# Swapping side chains on a nanobody against the chaperone Tir

A valine on a beta strand of the molecular chaperone Tir, from Verrucomicrobiota, offered a binder two things at once: a backbone for hydrogen bonding and a greasy side chain to lean on. The starting design, a 113-residue nanobody, used both.

Target sequence: METLKQYLATLKNTLGLDKLELNDDNQTYLLFDDIILVQITYKDDDSVELLAKLGVVDADNEALYQRIMEANLFWNGTEGAILSMDPVSQSIELVRRELMPDIPDYKFFEKRIESFVNVAEHWIKTIAEESGSEANAAVGMQI

Starting nanobody: EVQLVESGGGVVQPGGSLRLSCVASRIIVSSHPMAWYRQTPGNQRDWLATIRPDGSTNYADSVKGRFTVSRDNAKNTVYLQMNSLRPEDTALYYCRDLLWGYWGQGTLVTVSS

Backbone model:
């Protein structure tokens, strides 16, 4: 926990933010370009989880779900993260979990954040382009 | 702390009009695809209209020509203008963010003579 707090304090200054601190649920948030909301969570096993919501996808958009499944294979489309659907929000989510010892210094932490944000941005755009062609896309995501 | 708050619902006679508002917090409505849905008791929420960041819009066949979705970026607000209202338009109306999946609390529209 203390290592992550130090990395977040450094990241706060690097990004010019007023505040970047873990809350009572051991979570904090970063917002890029008004659309990429990254949740950062510290876990009891000394791991950090990154999560971003990427867009609501029509349940009958089989082609997009197939691309999502293929992207997860050997992390070919995710740079070490996974793509999943949150059943509560019905949004496609990008998630990465990593043990804190596997992040040896701030430079590696910053690169992890940058990689995650870039992958999230790519998939937000891909989902927006491929799921938003019809009225039914929004309805189908109520599964 | 994302919050979507609908307002403008009420009781109206058939043929009447209402404008619904959805004020967003912690979401920039001009950057997210935003949608309107409605729900009657015992049924799924039905999609009605979407407005996208580029300003493009789509409508369900049941409301085409009667309902118009729009937004005011300065007020961070999405609107649904409902004209030529019918008794079957009676429902709870919801705003939704289609990027992050959040729902508003809903506003009730009753169309009755």
């Amino acid at each position: 926990m203390e290592t992550l707090k130090q990395y977040l304090a450094t990241l706060k200054n690097t990004l010019g933010l007023d505040k970047l601190e873990l809350n009572d649920d051991n979570q904090t948030y970063l917002l890029f370009d008004d659309i990429i909301l990254v949740q950062i969570t510290y876990k009891d096993d000394d791991s950090v989880e990154l999560l971003a919501k990427l867009g609501v996808v029509d349940a009958d958009n089989e082609a997009l779900y197939q691309r999502i499944m293929e992207a997860n294979l050997f992390w070919n489309g995710t740079e070490g993260a996974i793509l999943s659907m949150d059943p509560v929000s019905q949004s496609i989510e990008l998630v990465r979990r990593e043990l804190m010892p596997d992040i040896p210094d701030y430079k590696f932490f910053e690169k992890r954040i940058e990689s995650f944000v870039n992958v999230a941005e790519h998939w937000i755009k891909t989902i927006a382009e491929e799921s938003g062609s019809e009225a039914n896309a929004a309805v189908g995501m109520q599964i | 702390e994302v919050q979507l708050v609908e307002s403008g619902g009420g009781v109206v006679q058939p043929g009447g009009s209402l404008r619904l508002s959805c004020v967003a917090s912690r979401i920039i409505v001009s950057s997210h695809p935003m949608a309107w849905y409605r729900q009657t008791p015992g049924n799924q929420r039905d999609w009605l209209a979407t407005i996208r960041p580029d300003g493009s819009t789509n409508y369900a066949d049941s409301v085409k020509g009667r309902f118009t979705v729009s937004r005011d970026n300065a007020k961070n607000t999405v609107y649904l203008q409902m004209n030529s209202l019918r008794p079957e338009d009676t429902a709870l109306y919801y705003c939704r963010d289609l990027l992050w999946g959040y729902w508003g609390q809903g506003t009730l529209v009753t169309v009755s003579s």

All structures and effects on binding here were computed, so they are informed guesses rather than measurements. Numbering is sequential along each chain and follows no antibody scheme.

The valine was Tir's Val56, whose backbone paired with Leu98 in the nanobody's CDR3 loop. The loop's Leu99 and Trp100 lay on a largely hydrophobic patch, while CDR1 reached Tir's Asp34 and CDR2 reached its Gly132. Each mutant was built from and compared with the baseline, the best design up to that point.

## S31N+R96Q

The nanobody's Ser31 only grazed Tir's Asp34 and Ile35, while its Arg96 rested on Tir's Val56 and hydrogen-bonded to the Ser89 backbone. With asparagine and glutamine in their places, the mutant ranked far worse. No reliable pose emerged, and neither swap could be singled out.

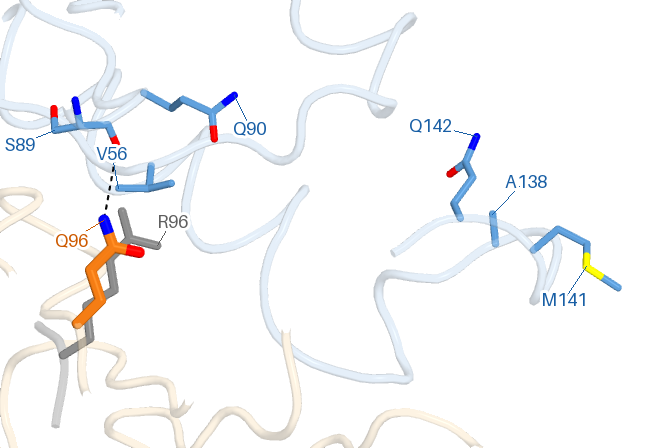
R96Q near Tir's Val56 and Ser89, with the old side chain in gray, the new one in orange and target residues in blue. These views use one predicted model apiece and draw its polar contacts as dashes; only those that persist from model to model count as bonds in the text.

## G101E

Gly101 in CDR3 lightly brushed Tir's Val56 and Ser89. Glutamate there scored far below the baseline and left the pose uncertain. Glycine has no side chain and allows unusual backbone angles, so the larger, charged residue may have crowded the site or strained the loop.

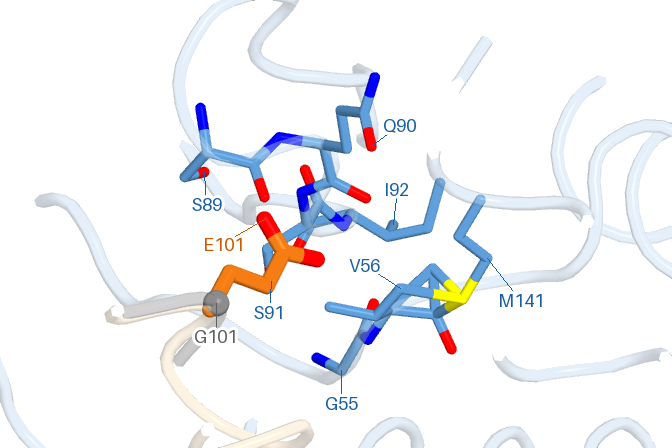
G101E laid onto the baseline's pose, near Tir's Val56, Ser89 and Ser91.

## Y59F+L98Y

Tyr59 in CDR2 had no lasting contact with Tir, and Leu98 in CDR3 paired its backbone with Tir's Val56. The double mutant ranked worse. Tyr98 kept the pairing and added packing against Val56, while Phe59 stayed clear of the target, so the contacts did not explain the loss.

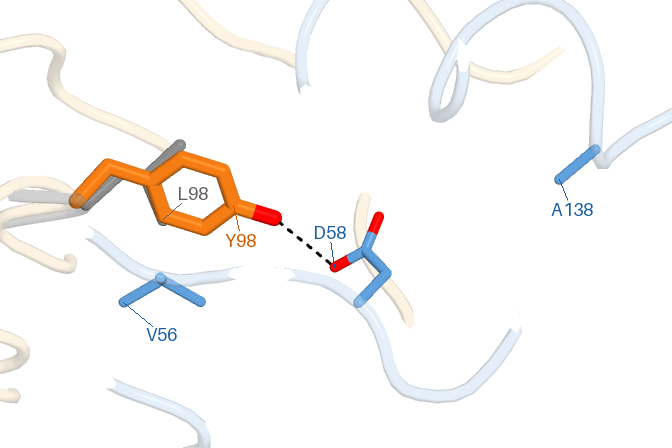
L98Y beside Tir's Val56, Asp58 and Ala138.

## S30R+S31R

Two CDR1 serines became arginines: Ser30, which had no steady partner, and Ser31, at the fringe of Tir's Asp34 and Ile35. The pair was predicted to destabilize the complex. Arg31 hydrogen-bonded to the backbone of Tir's Asp33 and lay against Asp34, while Arg30 found no partner. Arginine looks natural beside an acidic loop, but the new contacts may not have repaid the cost of ordering a long, flexible side chain.

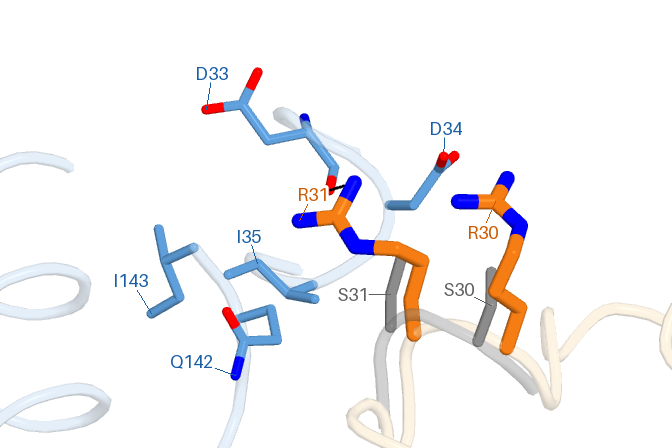
S30R+S31R near Tir's Asp33, Asp34 and Ile35.

## I28T+S31I

In CDR1, Ile28 leaned on Tir's Asp34, which Ser31 scarcely reached. Swapping them for threonine and isoleucine gave a mutant inferior by the score. Ile31 now met Asp34, but Thr28 let go of it, suggesting that packing from one position was a poor substitute for packing from the other.

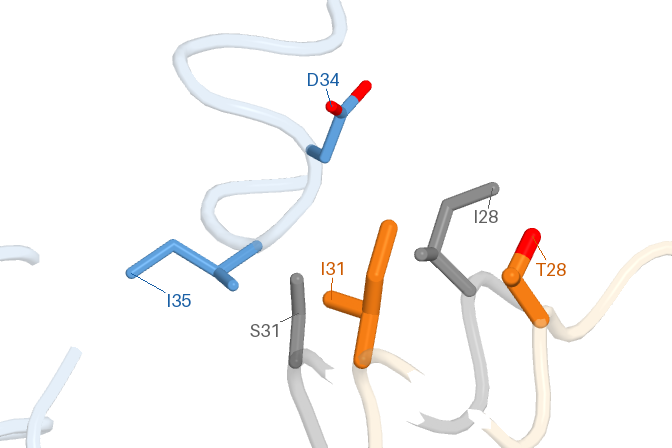
I28T+S31I beside Tir's Asp34 and Ile35.

## N58K

Asn58 in CDR2 made glancing contact with Tir's Ser133 and Glu134. Lysine ranked about level with the baseline and was not kept. It formed a salt bridge with Glu134, and the pose shifted so that the framework's Arg45, Asp46 and Trp47 met Tir's Asn136 or Ala137. Salt bridges near solvent often yield little, because both charges must shed water, and that may have applied here.

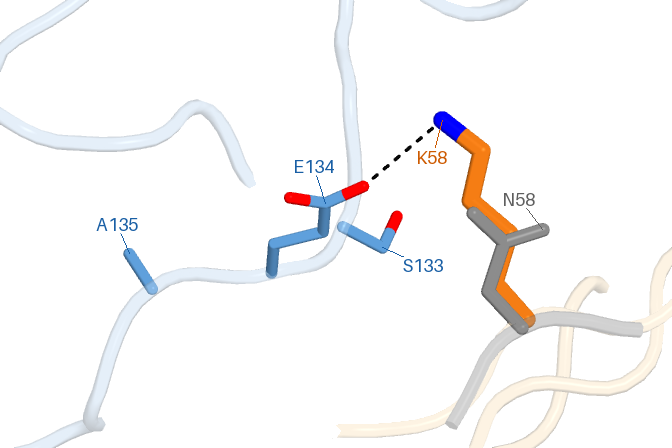
N58K with Tir's Ser133, Glu134 and Ala135.

## I28Y+Y102R

This mutant replaced the nanobody's Ile28, which sat against Tir's Asp34, and its Tyr102, which skimmed Tir's Lys53. It scored below the baseline. Tyr28 still met Asp34, Arg102 had no stable contact, and the pose moved. The nanobody's Arg52 gained a hydrogen bond to Tir's Ser131 backbone, but Trp100 in CDR3 lost its bond to Tir's Ile35 and its packing on Lys53. Either swap could have been responsible.

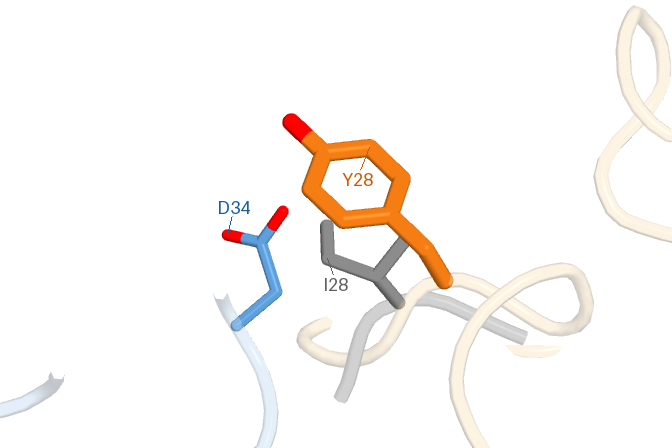
I28Y next to Tir's Asp34.

## Y59K

The nanobody's Tyr59, which had no regular partner on Tir, became lysine. The ranking was essentially unchanged, and the baseline stayed. Lysine did not engage the target either, which probably explains the indifference.

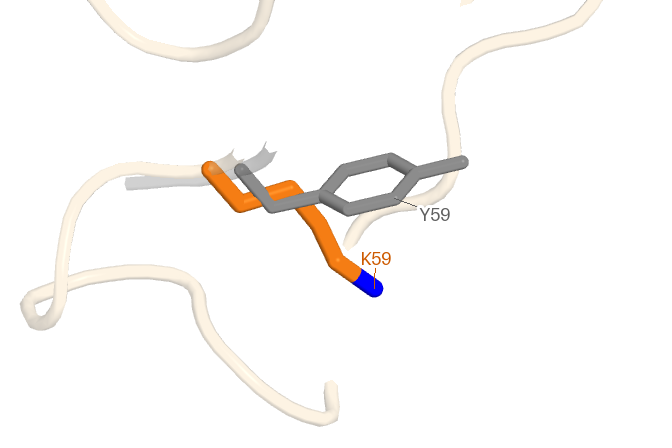
Y59K, with no target residue close enough to draw.

## S31I+L99F

Isoleucine again replaced the nanobody's lightly engaged Ser31, this time with phenylalanine replacing its Leu99. That leucine nestled among Tir's Ile35, Leu54 and Ile124, and its backbone hydrogen-bonded to Tir's Gly55 and Ser91. The mutant ranked far worse and could not be placed with confidence. S31I had earlier appeared in a milder loss, so suspicion fell on the rigid ring, perhaps too bulky for a pocket that suited leucine.

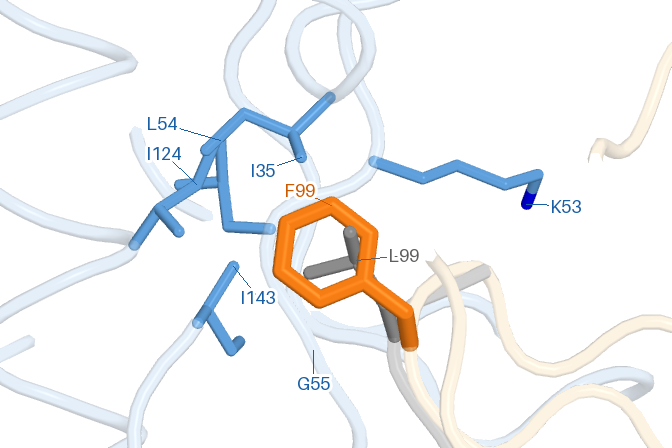
L99F among Tir's Ile35, Leu54 and Ile124.

## L98M+W100L

In CDR3, Leu98 paired with Tir's Val56, while Trp100 covered Tir's Leu31, Ile35, Leu37 and Lys53 and hydrogen-bonded to the Ile35 backbone. Methionine and leucine in their places were predicted to destabilize the complex severely. There was no dependable pose to inspect. Leucine probably could not cover the surface that tryptophan's broad ring did, although the methionine may have shared the blame.

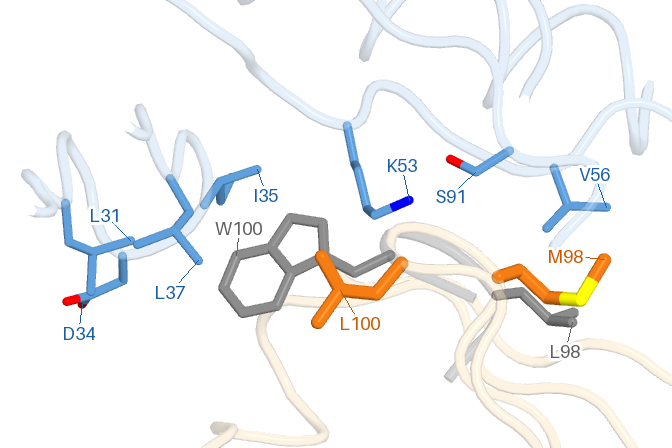
L98M+W100L near Tir's Leu31, Ile35, Leu37 and Val56.

## H32R+Y59E

His32 in CDR1 hydrogen-bonded to the backbone of Tir's Asp34, and Tyr59 in CDR2 stood apart from the target. With arginine and glutamate, the mutant ranked better and became the baseline.

Arg32 kept the hydrogen bond, and Glu59 just reached Tir's Glu134. The pose shifted, bringing the nanobody's Pro33 onto Tir's Ala128 and Ser131 and the framework's Trp47 onto Tir's Gly132. Trp100 in CDR3 gave up its bond to Tir's Ile35 and its contact with Lys53, so those appeared dispensable. The broader packing may have supplied the gain, but neither swap was tested alone.

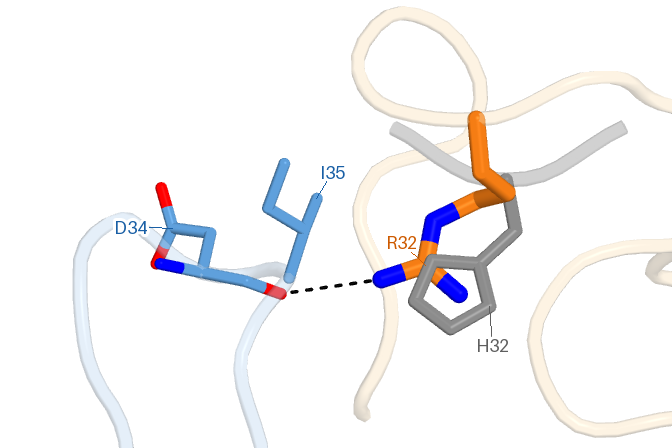
H32R beside Tir's Asp34 and Ile35.

## R96Q+L98K

In the new baseline, CDR3's Arg96 and Leu98 both lay against Tir's Val56, hydrogen-bonding to the backbones of Tir's Ser89 and Val56 respectively. The glutamine and lysine mutant scored above the baseline, and both swaps were carried forward.

Gln96 only grazed Val56, and Lys98 kept just the backbone pairing, so direct contacts did not explain the gain. Moving the positive charge may have suited Tir's nearby Asp58, though no salt bridge was seen. R96Q had also been part of the far worse S31N+R96Q, a warning against judging a swap from one combination.

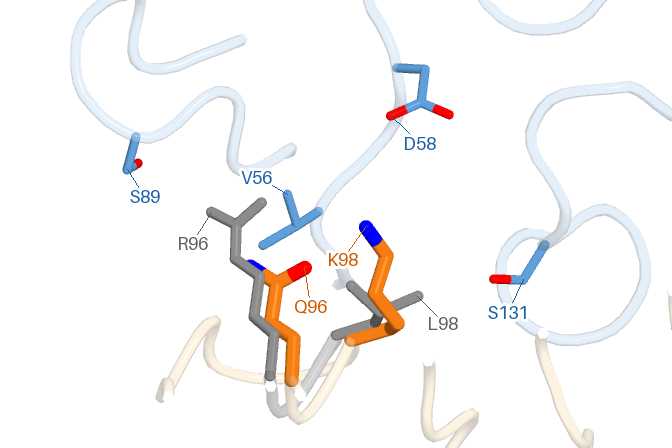
R96Q+L98K near Tir's Val56, Asp58 and Ser89.

## R52F

Arg52 in CDR2 now lay along Tir's Glu129 and hydrogen-bonded to the Ser131 backbone. Phenylalanine was far inferior by the score. Its ring settled on Tir's Gly132, while the nanobody's Pro33 and Thr50 lost touch with Ser131. The end of a helix exposes backbone carbonyls, here beside a glutamate, so this spot probably favored a positively charged hydrogen-bond donor.

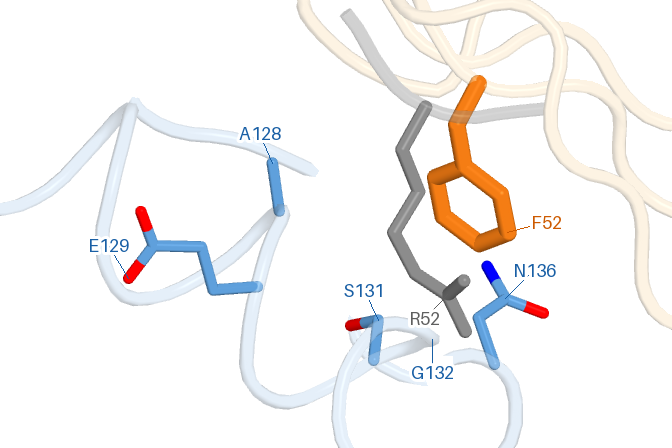
R52F near Tir's Glu129, Ser131 and Gly132.

## E59Y+K98L

Two nanobody residues reverted to their originals: Glu59, by now without a steady contact, and Lys98, paired with Tir's Val56 backbone. The result ranked far worse. Leu98 kept the pairing and regained packing on Val56, Tyr59 remained unengaged, and a shift in pose pulled the nanobody's Thr50 off Tir's Ser131. At least one of the two charged residues seemed to matter, perhaps through longer-range electrostatics.

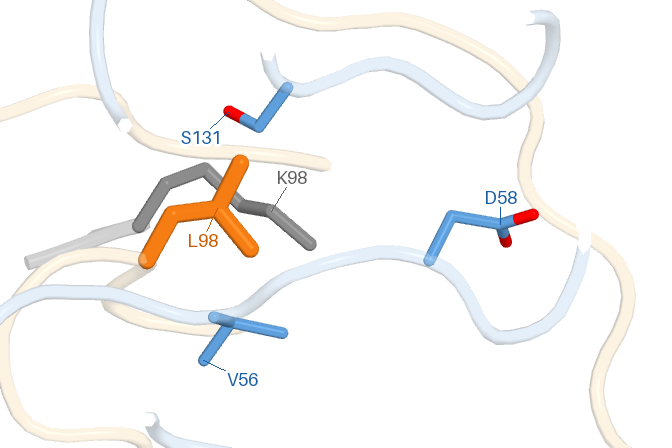
K98L with Tir's Val56, Asp58 and Ser131.

## I28K+R52Y

Lysine replaced the nanobody's Ile28, the neighbor of Tir's Asp34, and tyrosine replaced its Arg52, the partner of Tir's Glu129 and Ser131. The mutant scored far below the baseline. Lys28 made a salt bridge with Asp34, but Tyr52 behaved like phenylalanine, resting on Tir's Gly132 as the nanobody's Pro33 and Thr50 left Ser131. The repeated pattern pointed to the missing arginine as the likely cause.

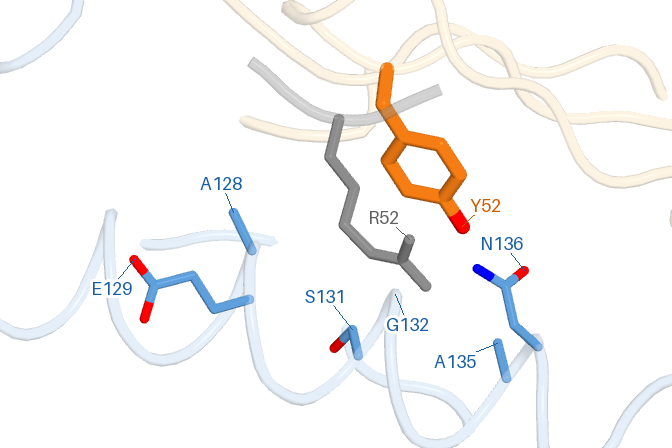
R52Y near Tir's Glu129, Ser131 and Gly132.

## N58Y+G101P

Asn58 in CDR2 hardly reached Tir's Glu134, and Gly101 in CDR3 was similarly loose against Tir's Val56. Tyrosine and proline there were predicted to destabilize the complex greatly. Tyr58 met Tir's Gly132, Pro101 pressed on Tir's Val56, Ser89 and Ser91, and the nanobody's Arg52 reached Tir's Glu130. However, Leu99 in CDR3 lost its backbone bond to Tir's Gly55. Proline may have distorted the loop, at a cost the extra packing could not cover.

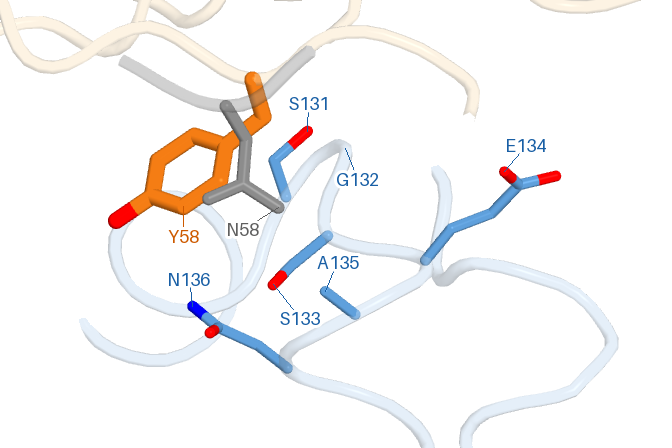
N58Y near Tir's Gly132, Ser133 and Glu134.

## N58G

The nanobody's Asn58, still at the edge of Tir's Glu134, became glycine. This mutant was superior by the score and was kept. Gly58 merely brushed Tir's Gly132, but the nanobody's Arg52 gained a hydrogen bond to that residue's backbone. Removing a side chain plausibly let CDR2 settle more closely against the target.

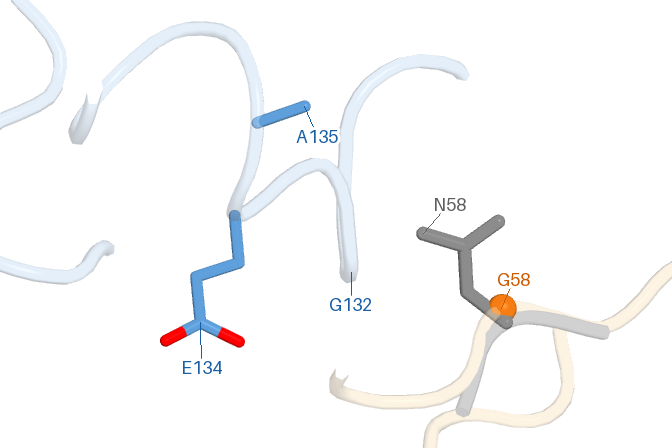
N58G with Tir's Gly132, Glu134 and Ala135.

## The resulting design: H32R+N58G+Y59E+R96Q+L98K

That mutant was the best overall. It ranked far better than the starting nanobody, and its interface was predicted with confidence.

Final nanobody: EVQLVESGGGVVQPGGSLRLSCVASRIIVSSRPMAWYRQTPGNQRDWLATIRPDGSTGEADSVKGRFTVSRDNAKNTVYLQMNSLRPEDTALYYCQDKLWGYWGQGTLVTVSS

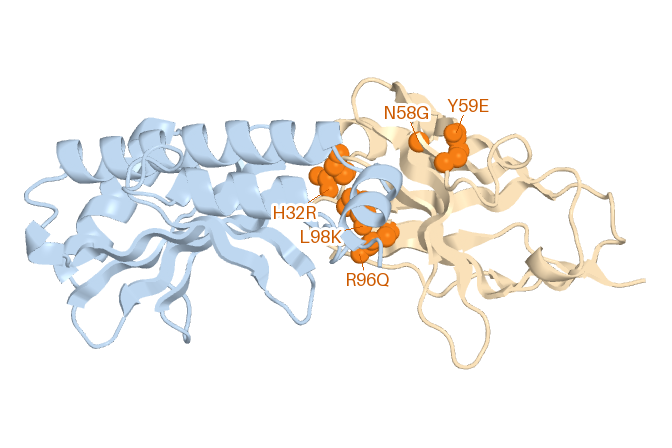
The whole final complex, with Tir in pale blue, the nanobody in pale orange and the side chains that differ from the start as orange spheres.

## What Tir wants from a binder

The predictions favored a CDR3 whose backbone at positions 98 and 99 paired with Tir's Val56 and Gly55. They favored keeping Leu99 against Tir's Ile35, Leu54 and Ile124, Trp100 across Tir's Leu31, Ile35 and Leu37, and a flexible glycine at 101. Polar Gln96 and Lys98 were preferred as a pair.

The other anchor was the nanobody's Arg52, which offered charge to Tir's Glu129 and hydrogen bonds to the Ser131 and Gly132 backbones. The nanobody's Pro33, Trp47, Thr50 and Pro53 packed around that helix end, and glycine was the favored residue at its position 58. Elsewhere, its Tyr37 hydrogen-bonded to Tir's Asp58, and its Ile28 and Arg32 held Tir's Asp34, with Arg32 favored in company with Glu59.

The predictions argued against aromatic rings at binder position 52 and side chains at 101. Changes at 28, 31, 99 and 100 also fared poorly, though always alongside another swap. Added salt bridges or packing were no guarantee of a better rank, and the favored designs kept both the backbone pairing and the arginine anchor.